The target is a helix-turn-helix transcriptional regulator from Bacteroidota.

Target sequence: MPVMLSAVVEAKKEELGVTQKGLASILGIGAPKLSQILNGKRDPDVGFLKSLHQKLGIDGNFILEKV

Starting nanobody, numbered sequentially along the chain: QVQLQESGGGLVQAGGSLRLSCAASGGISNVFMIAWFRQAPGKAREFAAGINLDVGRIDYEDSVKGRFTISRDNAKNTMYLQMNSLKPEDTAVYYCAAFSNERRGGNTPIGLKVYWGKGTQVTVSS

Modelled complex:
């Protein structure tokens, strides 16, 4: 499940031309937390999922389907 | 419609300092992050430093951490990048960018909109 969402997040990172640290800054979290979520070591919380929609514009239905 | 105007670039000797400014105007109410990117010759544009206004978080790339400091003057809607201990590898065009979570009808995000300045050249000689 996080694999498909992680792929969309990685595509957005590449589109924006930011590093993972830059993406974490956009999402308003620390780089270690983002890394743990993307590699599956930490579950995304509600705040993170909201930021994917609110800051990156990822489709809310897509997010809900893949959680 | 966010407009960004950078200033403060120039030629400086290694070990020197410069201060970049980014003045923002227009529809800045939805801007949640302002950042500096840089593009070295032949390289992709990369994030260098930024401030997330929603949470007050400031982040720096490792290559600049400890040497660059971001600050703001809220009254003037101006962000600054103080660059100290400059190295030849810091040579790049520096861009100010504003990240906006544009909304339709007040609550529905249209998507991420990134507004870019025209860039200011920083050249660090050996």
């Amino acid at each position: 499940m996080p694999v498909m969402l992680s792929a969309v997040v990685e595509a957005k990172k590449e589109e924006l031309g930011v590093t993972q640290k830059g993406l974490a800054s956009i999402l308003g979290i620390g780089a270690p937390k983002l890394s743990q979520i993307l590699n599956g070591k930490r579950d995304p919380d509600v705040g993170f999922l909201k930021s994917l929609h609110q800051k990156l514009g990822i489709d809310g239905n897509f997010i809900l389907e893949k959680v | 419609q966010v407009q960004l105007q950078e200033s403060g670039g120039g030629l400086v000797q290694a070990g020197g300092s410069l201060r970049l400014s980014c003045a923002a105007s227009g529809g800045i109410s939805n801007v949640f992050m302002i950042a500096w990117f840089r593009q070295a010759p032949g390289k992709a544009r990369e994030f260098a430093a930024g401030i997330n206004l929603d949470v007050g978080r400031i982040d720096y790339e490792d290559s600049v951490k400890g040497r660059f400091t971001i600050s703001r003057d809220n009254a003037k809607n101006t962000m600054y990048l103080q660059m100290n201990s400059l190295k030849p590898e810091d040579t790049a065009v520096y861009y100010c960018a504003a990240f906006s979570n544009e909304r339709r009808g007040g609550n529905t995000p249209i998507g991420l909109k990134v507004y870019w300045g025209k860039g200011t050249q920083v050249t660090v000689s050996s």

All structures and binding changes here are computed predictions for each variant, not measurements.

## Positions 32, 55 and 57

What happens when the nanobody receives F32S, V55K and R57V? The variant is predicted to weaken binding and is dropped. In the starting design, Phe32 of CDR1 rests against target Ile26 and Lys55. In CDR2, Val55 covers target Gly28, and Arg57 hydrogen-bonds to the backbone of target Ile29. Valine's side chain cannot make that bond, but with no reliable placement for the variant, the cause stays open.

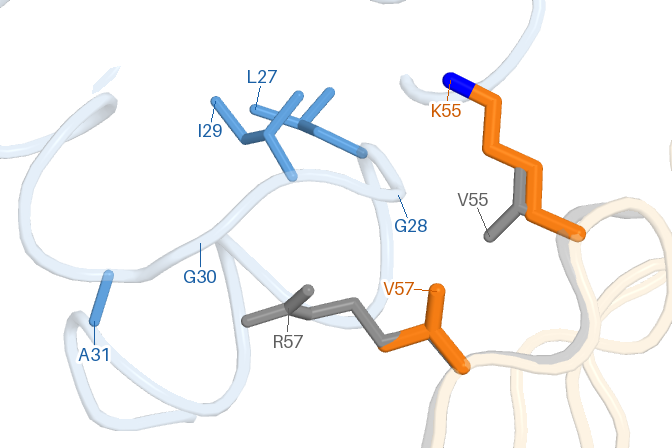
R57V and V55K overlaid on the parent pose near target Gly28 and Ile29, with old side chains gray, new ones orange and target residues blue. Here and below, any dashes link polar atoms that lie close in one sampled model; the description keeps to bonds found in a majority of the models.

## Positions 32, 33 and 54

How do F32D, M33S and D54Y fare together? The modelled interface improves, and this becomes the parent sequence. Asp32 forms a salt bridge with target Lys55, taking over from Asp54, whose replacement only grazes that lysine. Ser33 largely gives up methionine's packing on target Ser25 and Ile26. Framework Phe47 gains contact with target Lys21 and Ser25, while binder Arg57 and Asp59 lose hydrogen bonds. No single mutation can take the credit.

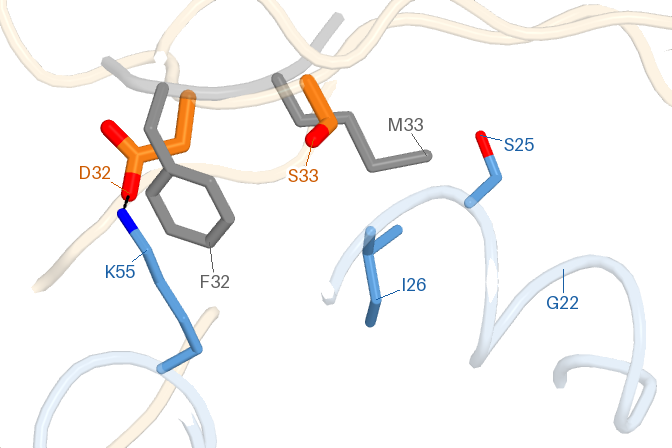
M33S and F32D beside target Ser25, Ile26 and Lys55.

## Positions 33, 103 and 109

What about S33Q, R103N and P109F? The predicted effect is strongly negative. In CDR3, Arg103 has no lasting target contact, whereas Pro109 lies against target His53 and Gln54. Phenylalanine adds bulk and removes proline's backbone constraint, which may unsettle the loop, though the variant's pose is too uncertain to tell.

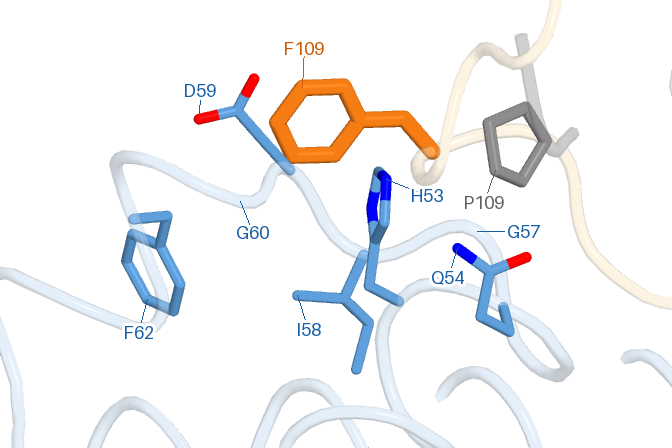
P109F overlaid on the parent pose near target His53 and Gln54.

## Positions 33, 54 and 55

Where do S33E, Y54F and V55Y leave the design? It scores far below the parent sequence, with no dependable pose. Binder Ser33 and Tyr54 contact the target only lightly, but Val55 sits on target Gly28. A glycine lets a partner approach closely, so a large tyrosine might crowd it. Glu33 also brings a charge near hydrophobic target Ile26.

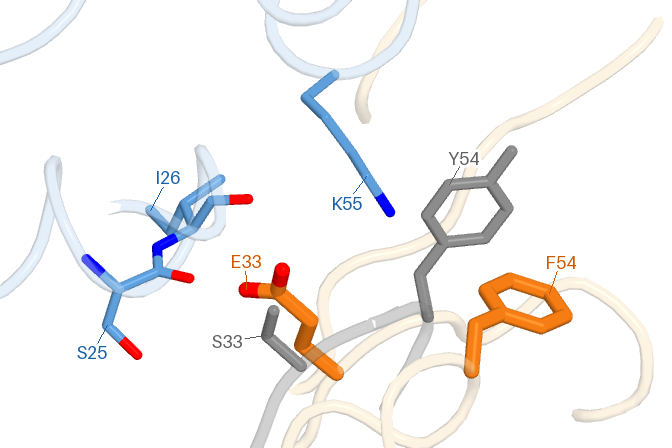
S33E and Y54F near target Ser25, Ile26 and Lys55.

## Positions 99 and 109

Both F99I and P109V keep CDR3 nonpolar, so what do they do? They are predicted to be very harmful. Phe99 spans target Val18 and Ile26, and Pro109 meets target His53 and Gln54. The variant cannot be placed with confidence, suggesting that ring shape matters at one or both positions.

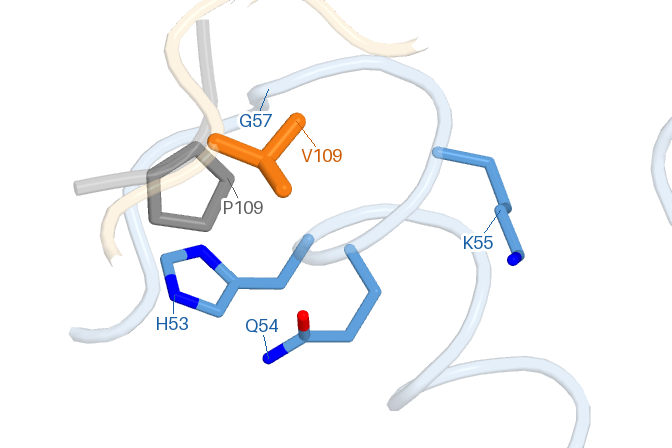
P109V overlaid on the parent pose beside target His53 and Gln54.

## Positions 101 and 112

How does CDR3 respond to N101T with L112I? The modelled interface deteriorates sharply, leaving no trustworthy pose. Asn101 merely brushes target Gln54 and Lys55. Leu112 does more, nestling against target Ile26 and Lys55 and forming a backbone-to-backbone hydrogen bond with that lysine. Both replacements branch next to the backbone, which could reshape the loop.

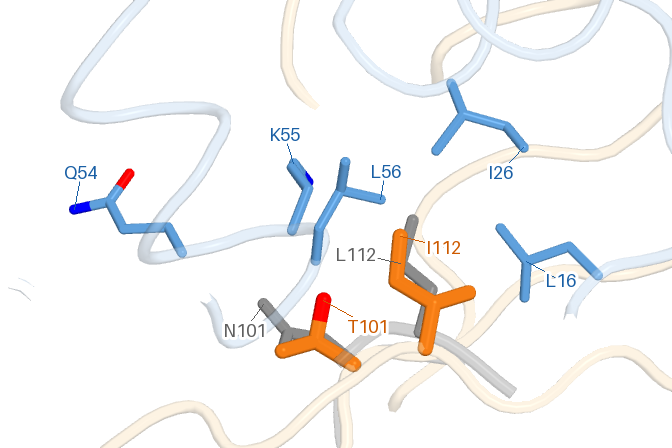
L112I and N101T near target Ile26, Gln54 and Lys55.

## Positions 57 and 112

What follows from R57S and L112D? The pair is predicted to weaken binding greatly. Serine is probably too short to cover target Gly28 and Ile29 as Arg57 does. Asp112 might suit target Lys55, but it would put a charge where leucine meets target Ile26. Both ideas are inferences, since the variant has no convincing placement.

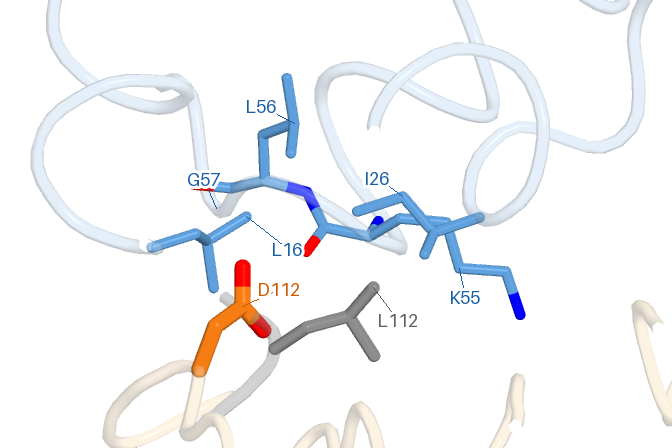
L112D overlaid on the parent pose near target Ile26 and Lys55.

## Positions 50 and 57

And if CDR2 takes G50S and R57L? This variant scores far below the parent sequence, and its pose is uncertain. Gly50 just reaches target Ser25, where an added side chain may lack room. Leu57 loses arginine's length and charge beside target Gly28 and Ile29. Every replacement of Arg57 has fared poorly, though always alongside other mutations.

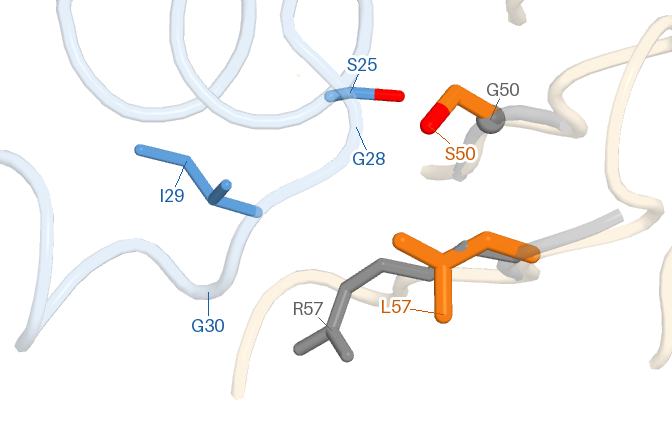
R57L and G50S overlaid on the parent pose near target Ser25, Gly28 and Ile29.

## Positions 32 and 103

What does D32F do when paired with R103Y? The predicted effect is heavily negative, with no reliable complex. Binder Arg103 has no steady partner, but Asp32 pairs with target Lys55. The starting design had Phe32 together with Asp54; here neither position is acidic, which may leave that lysine's charge unmatched.

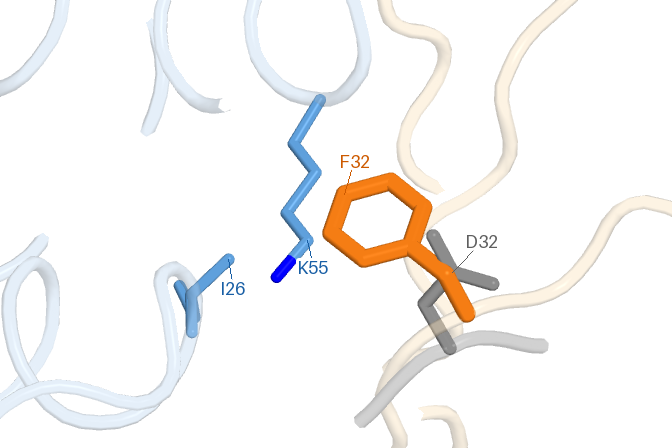
D32F beside target Ile26 and Lys55.

## Positions 32, 52 and 54

How does the nanobody take D32Y, N52I and Y54N? The modelled interface deteriorates badly. Again neither position 32 nor 54 offers target Lys55 an acid. In addition, Asn52 of CDR2 hydrogen-bonds to the backbone of target Ser25 and Ile26, which isoleucine's side chain cannot do. The pose is unresolved, and either loss could contribute.

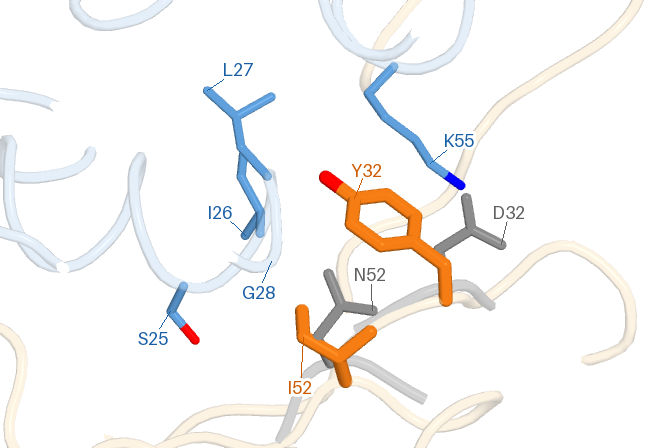
D32Y and N52I overlaid on the parent pose near target Ser25, Ile26 and Lys55.

## Position 112

What does L112I do alone? It is predicted to weaken binding. Simply moving a methyl group, where Leu112 meets target Ile26 and Lys55, is enough to make the pose unreliable. Earlier branching may disturb the packing or the backbone hydrogen bond. The drop was larger with N101T, suggesting that threonine added harm of its own.

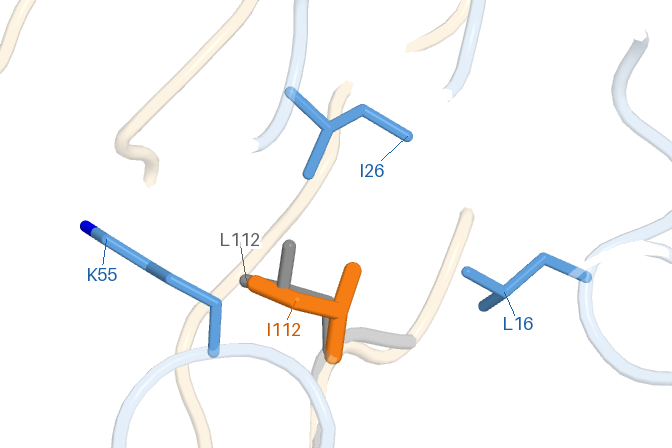
L112I near target Leu16, Ile26 and Lys55.

## Positions 54 and 114

What comes of Y54D with V114G? The pair is predicted to strengthen binding and becomes the parent sequence. Asp54 regains its salt bridge to target Lys55, joining Asp32. In CDR3, Gly114 gives up most of valine's contact with target Leu16, and Leu112 leaves target Ile26. Meanwhile, framework Phe37 and Trp116 settle onto target Gly22 and Val18, respectively. Either charge pairing or this resettling could explain the gain.

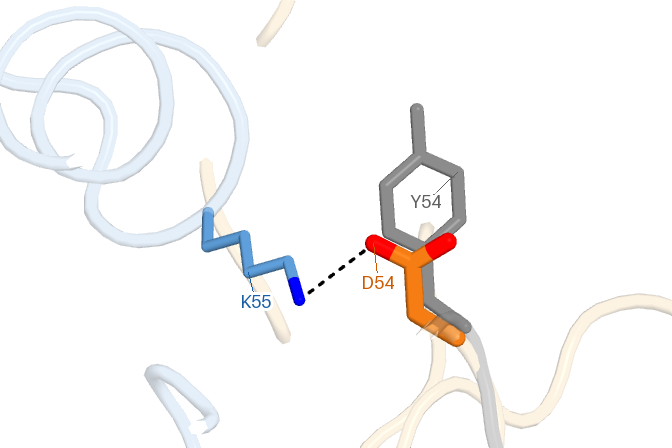
Y54D beside target Lys55.

## Positions 51 and 54

How do I51F and D54I compare with this parent sequence? They score below it. Binder position 51 only skims target Ser25 with either side chain. Ile54 finds no steady partner, and the salt bridges from both Asp54 and Asp32 to target Lys55 disappear. A new hydrogen bond from Trp116 to the backbone of target Leu16 apparently does not compensate.

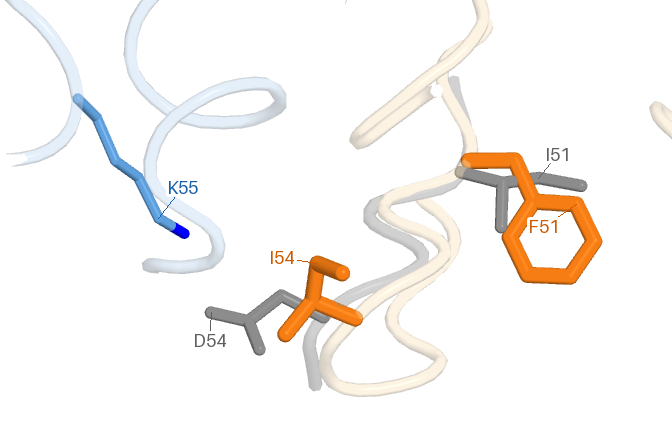
D54I and I51F, with target Lys55.

## Positions 52 and 110

What is the effect of N52Y and I110Q? They are predicted to be severely harmful, and the complex is poorly defined. Ile110 in CDR3 hardly reaches target Gly57, making Asn52 the likelier cause. Its compact amide bonds to the backbone of target Ser25 and Ile26 while lying against target Gly28, a fit that tyrosine probably cannot copy.

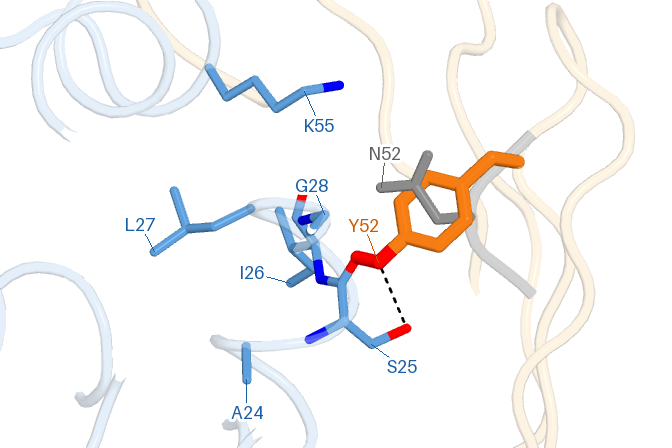
N52Y near target Ser25, Ile26 and Gly28.

## Positions 51, 99 and 111

What do I51K, F99I and G111R bring? The predicted effect is negative. Phe99 now reaches target Leu16, Val18 and Ile26, but the smaller Ile99 keeps only Ile26. Arg111 replaces a lightly contacting glycine and approaches target Lys12, where like charges may repel. Lys51 remains marginal at target Ser25. Binder Ser33 gains contact with target Ile26, while Phe37 loses target Gly22.

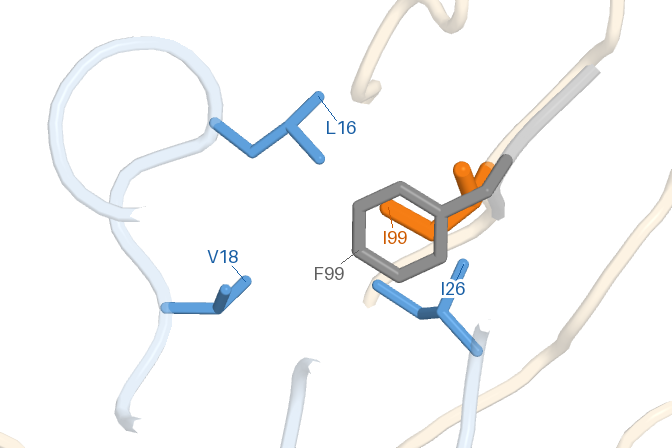
F99I among target Leu16, Val18 and Ile26.

## Positions 32 and 110

How does D32G combine with I110F? The pair is predicted to be harmless but no better, so the parent sequence stays. Gly32 abandons the salt bridge to target Lys55, while Phe110 lies more fully against target His53 and Gly57. Binder Asn101 gains a hydrogen bond to that lysine, and Pro109 loses target His53. Gains may offset losses, or Asp32 may be dispensable while Asp54 is present.

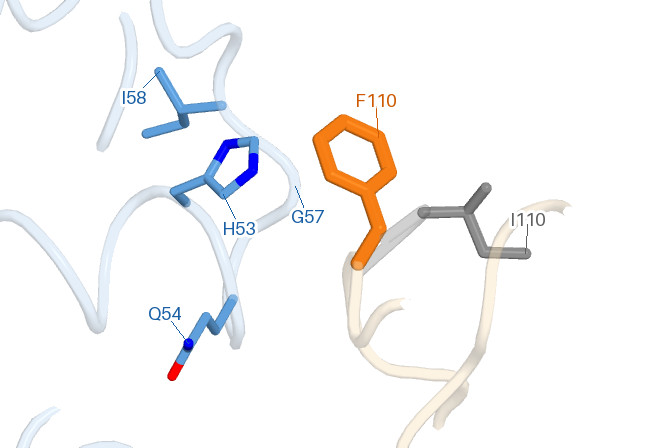
I110F near target His53 and Gly57.

## Position 34

What does I34M in CDR1 do by itself? It is predicted to be helpful and is carried forward. Neither isoleucine nor methionine makes steady contact with the target here. The only new contact is binder Val55 against target Gly28. Methionine may adjust the nanobody's internal packing, but its own contacts do not explain the result.

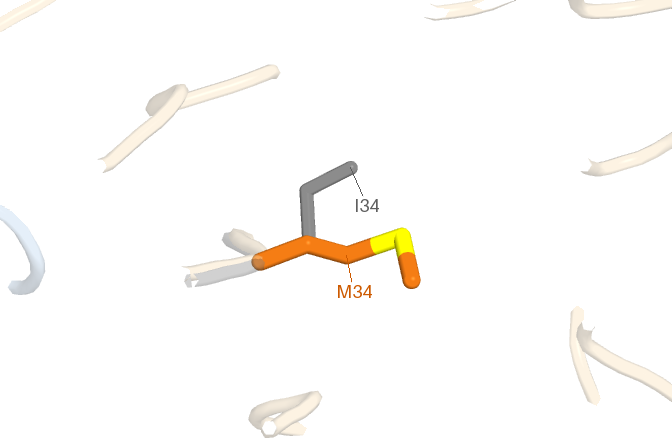
I34M, with no target residue close enough to be drawn.

## Positions 110 and 114

What happens with I110T and G114P in CDR3? The modelled interface improves, giving a new parent sequence. Thr110 stays as peripheral to target Gly57 as isoleucine was. Pro114 packs against target Leu16, which glycine scarcely reached, and Asp32 adds close contact with target Lys55. Proline plausibly supplies both nonpolar surface and loop stiffness, although its effect is not isolated.

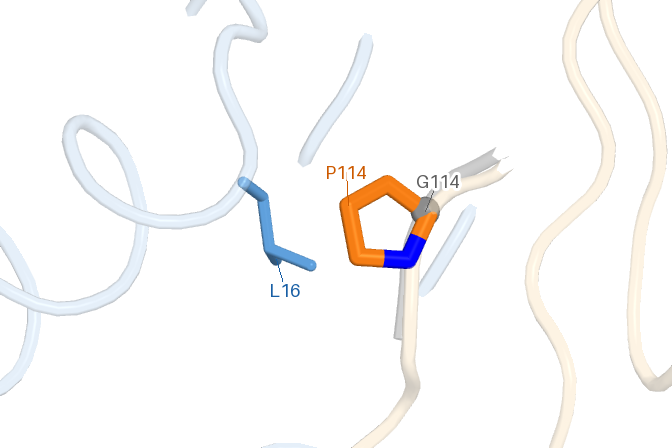
G114P beside target Leu16.

## Positions 32 and 101

How do D32F and N101T fare in this background? They score far below the parent sequence and are discarded. Phe32 trades the salt bridge for packing against target Ile26 and Lys55. Thr101, replacing an unengaged asparagine, hydrogen-bonds to the backbone of target Gln54 and Lys55. Binder Leu112 gains target Leu16 and Leu56 but loses its backbone bond to target Lys55. Binder Asn52 loses its bond to target Ser25, and Val55 leaves target Gly28. The new contacts seem to displace more valuable ones.

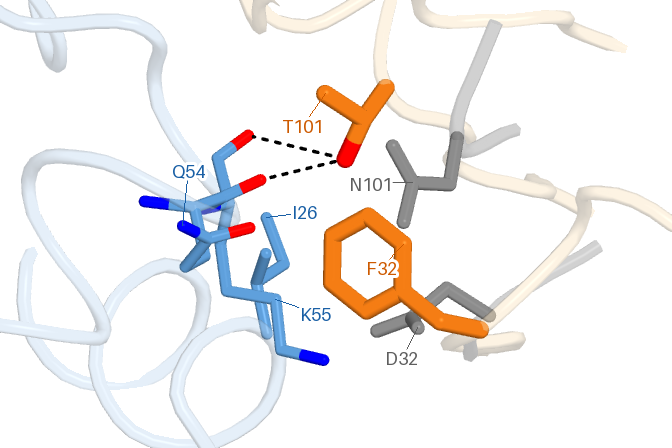
D32F and N101T near target Ile26, Gln54 and Lys55.

## What this target wants

The best design differs from the start by F32D, M33S, I34M, I110T and V114P. It scores far above the starting nanobody, and its interface is predicted with confidence.

Final sequence: QVQLQESGGGLVQAGGSLRLSCAASGGISNVDSMAWFRQAPGKAREFAAGINLDVGRIDYEDSVKGRFTISRDNAKNTMYLQMNSLKPEDTAVYYCAAFSNERRGGNTPTGLKPYWGKGTQVTVSS

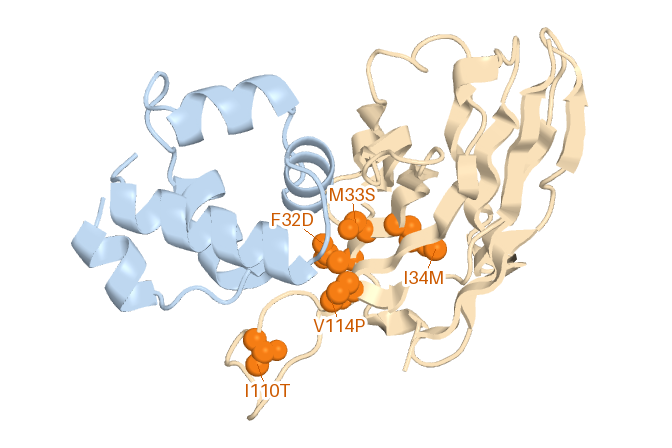
The final complex, with the target pale blue, the binder pale orange and side chains that differ from the start as orange spheres.

The predictions favor acidic side chains facing target Lys55, supplied by binder Asp32 and Asp54, although Asp32 can be traded away alongside I110F. Framework Glu61 and Asp62 likewise pair with target Lys21.

They also favor well-fitted nonpolar surfaces: binder Phe99, Phe37, Phe47 and Trp116 over the target stretch from Val18 to Ile26, Pro114 on target Leu16, and Pro109 on target His53 and Gln54. CDR2 does best with a small amide at 52 to bond to the target backbone, and with compact Val55 and long Arg57 beside target Gly28. Leucine is preferred at 112, where the backbone meets target Lys55, and methionine helps indirectly at 34.

The clearest thing to avoid is isoleucine at 112. On evidence from combined mutations, the predictions also disfavor replacing Asn52, Arg57, Phe99 or Pro109, introducing Thr101, placing a positive charge near target Lys12, and leaving target Lys55 without an acidic partner.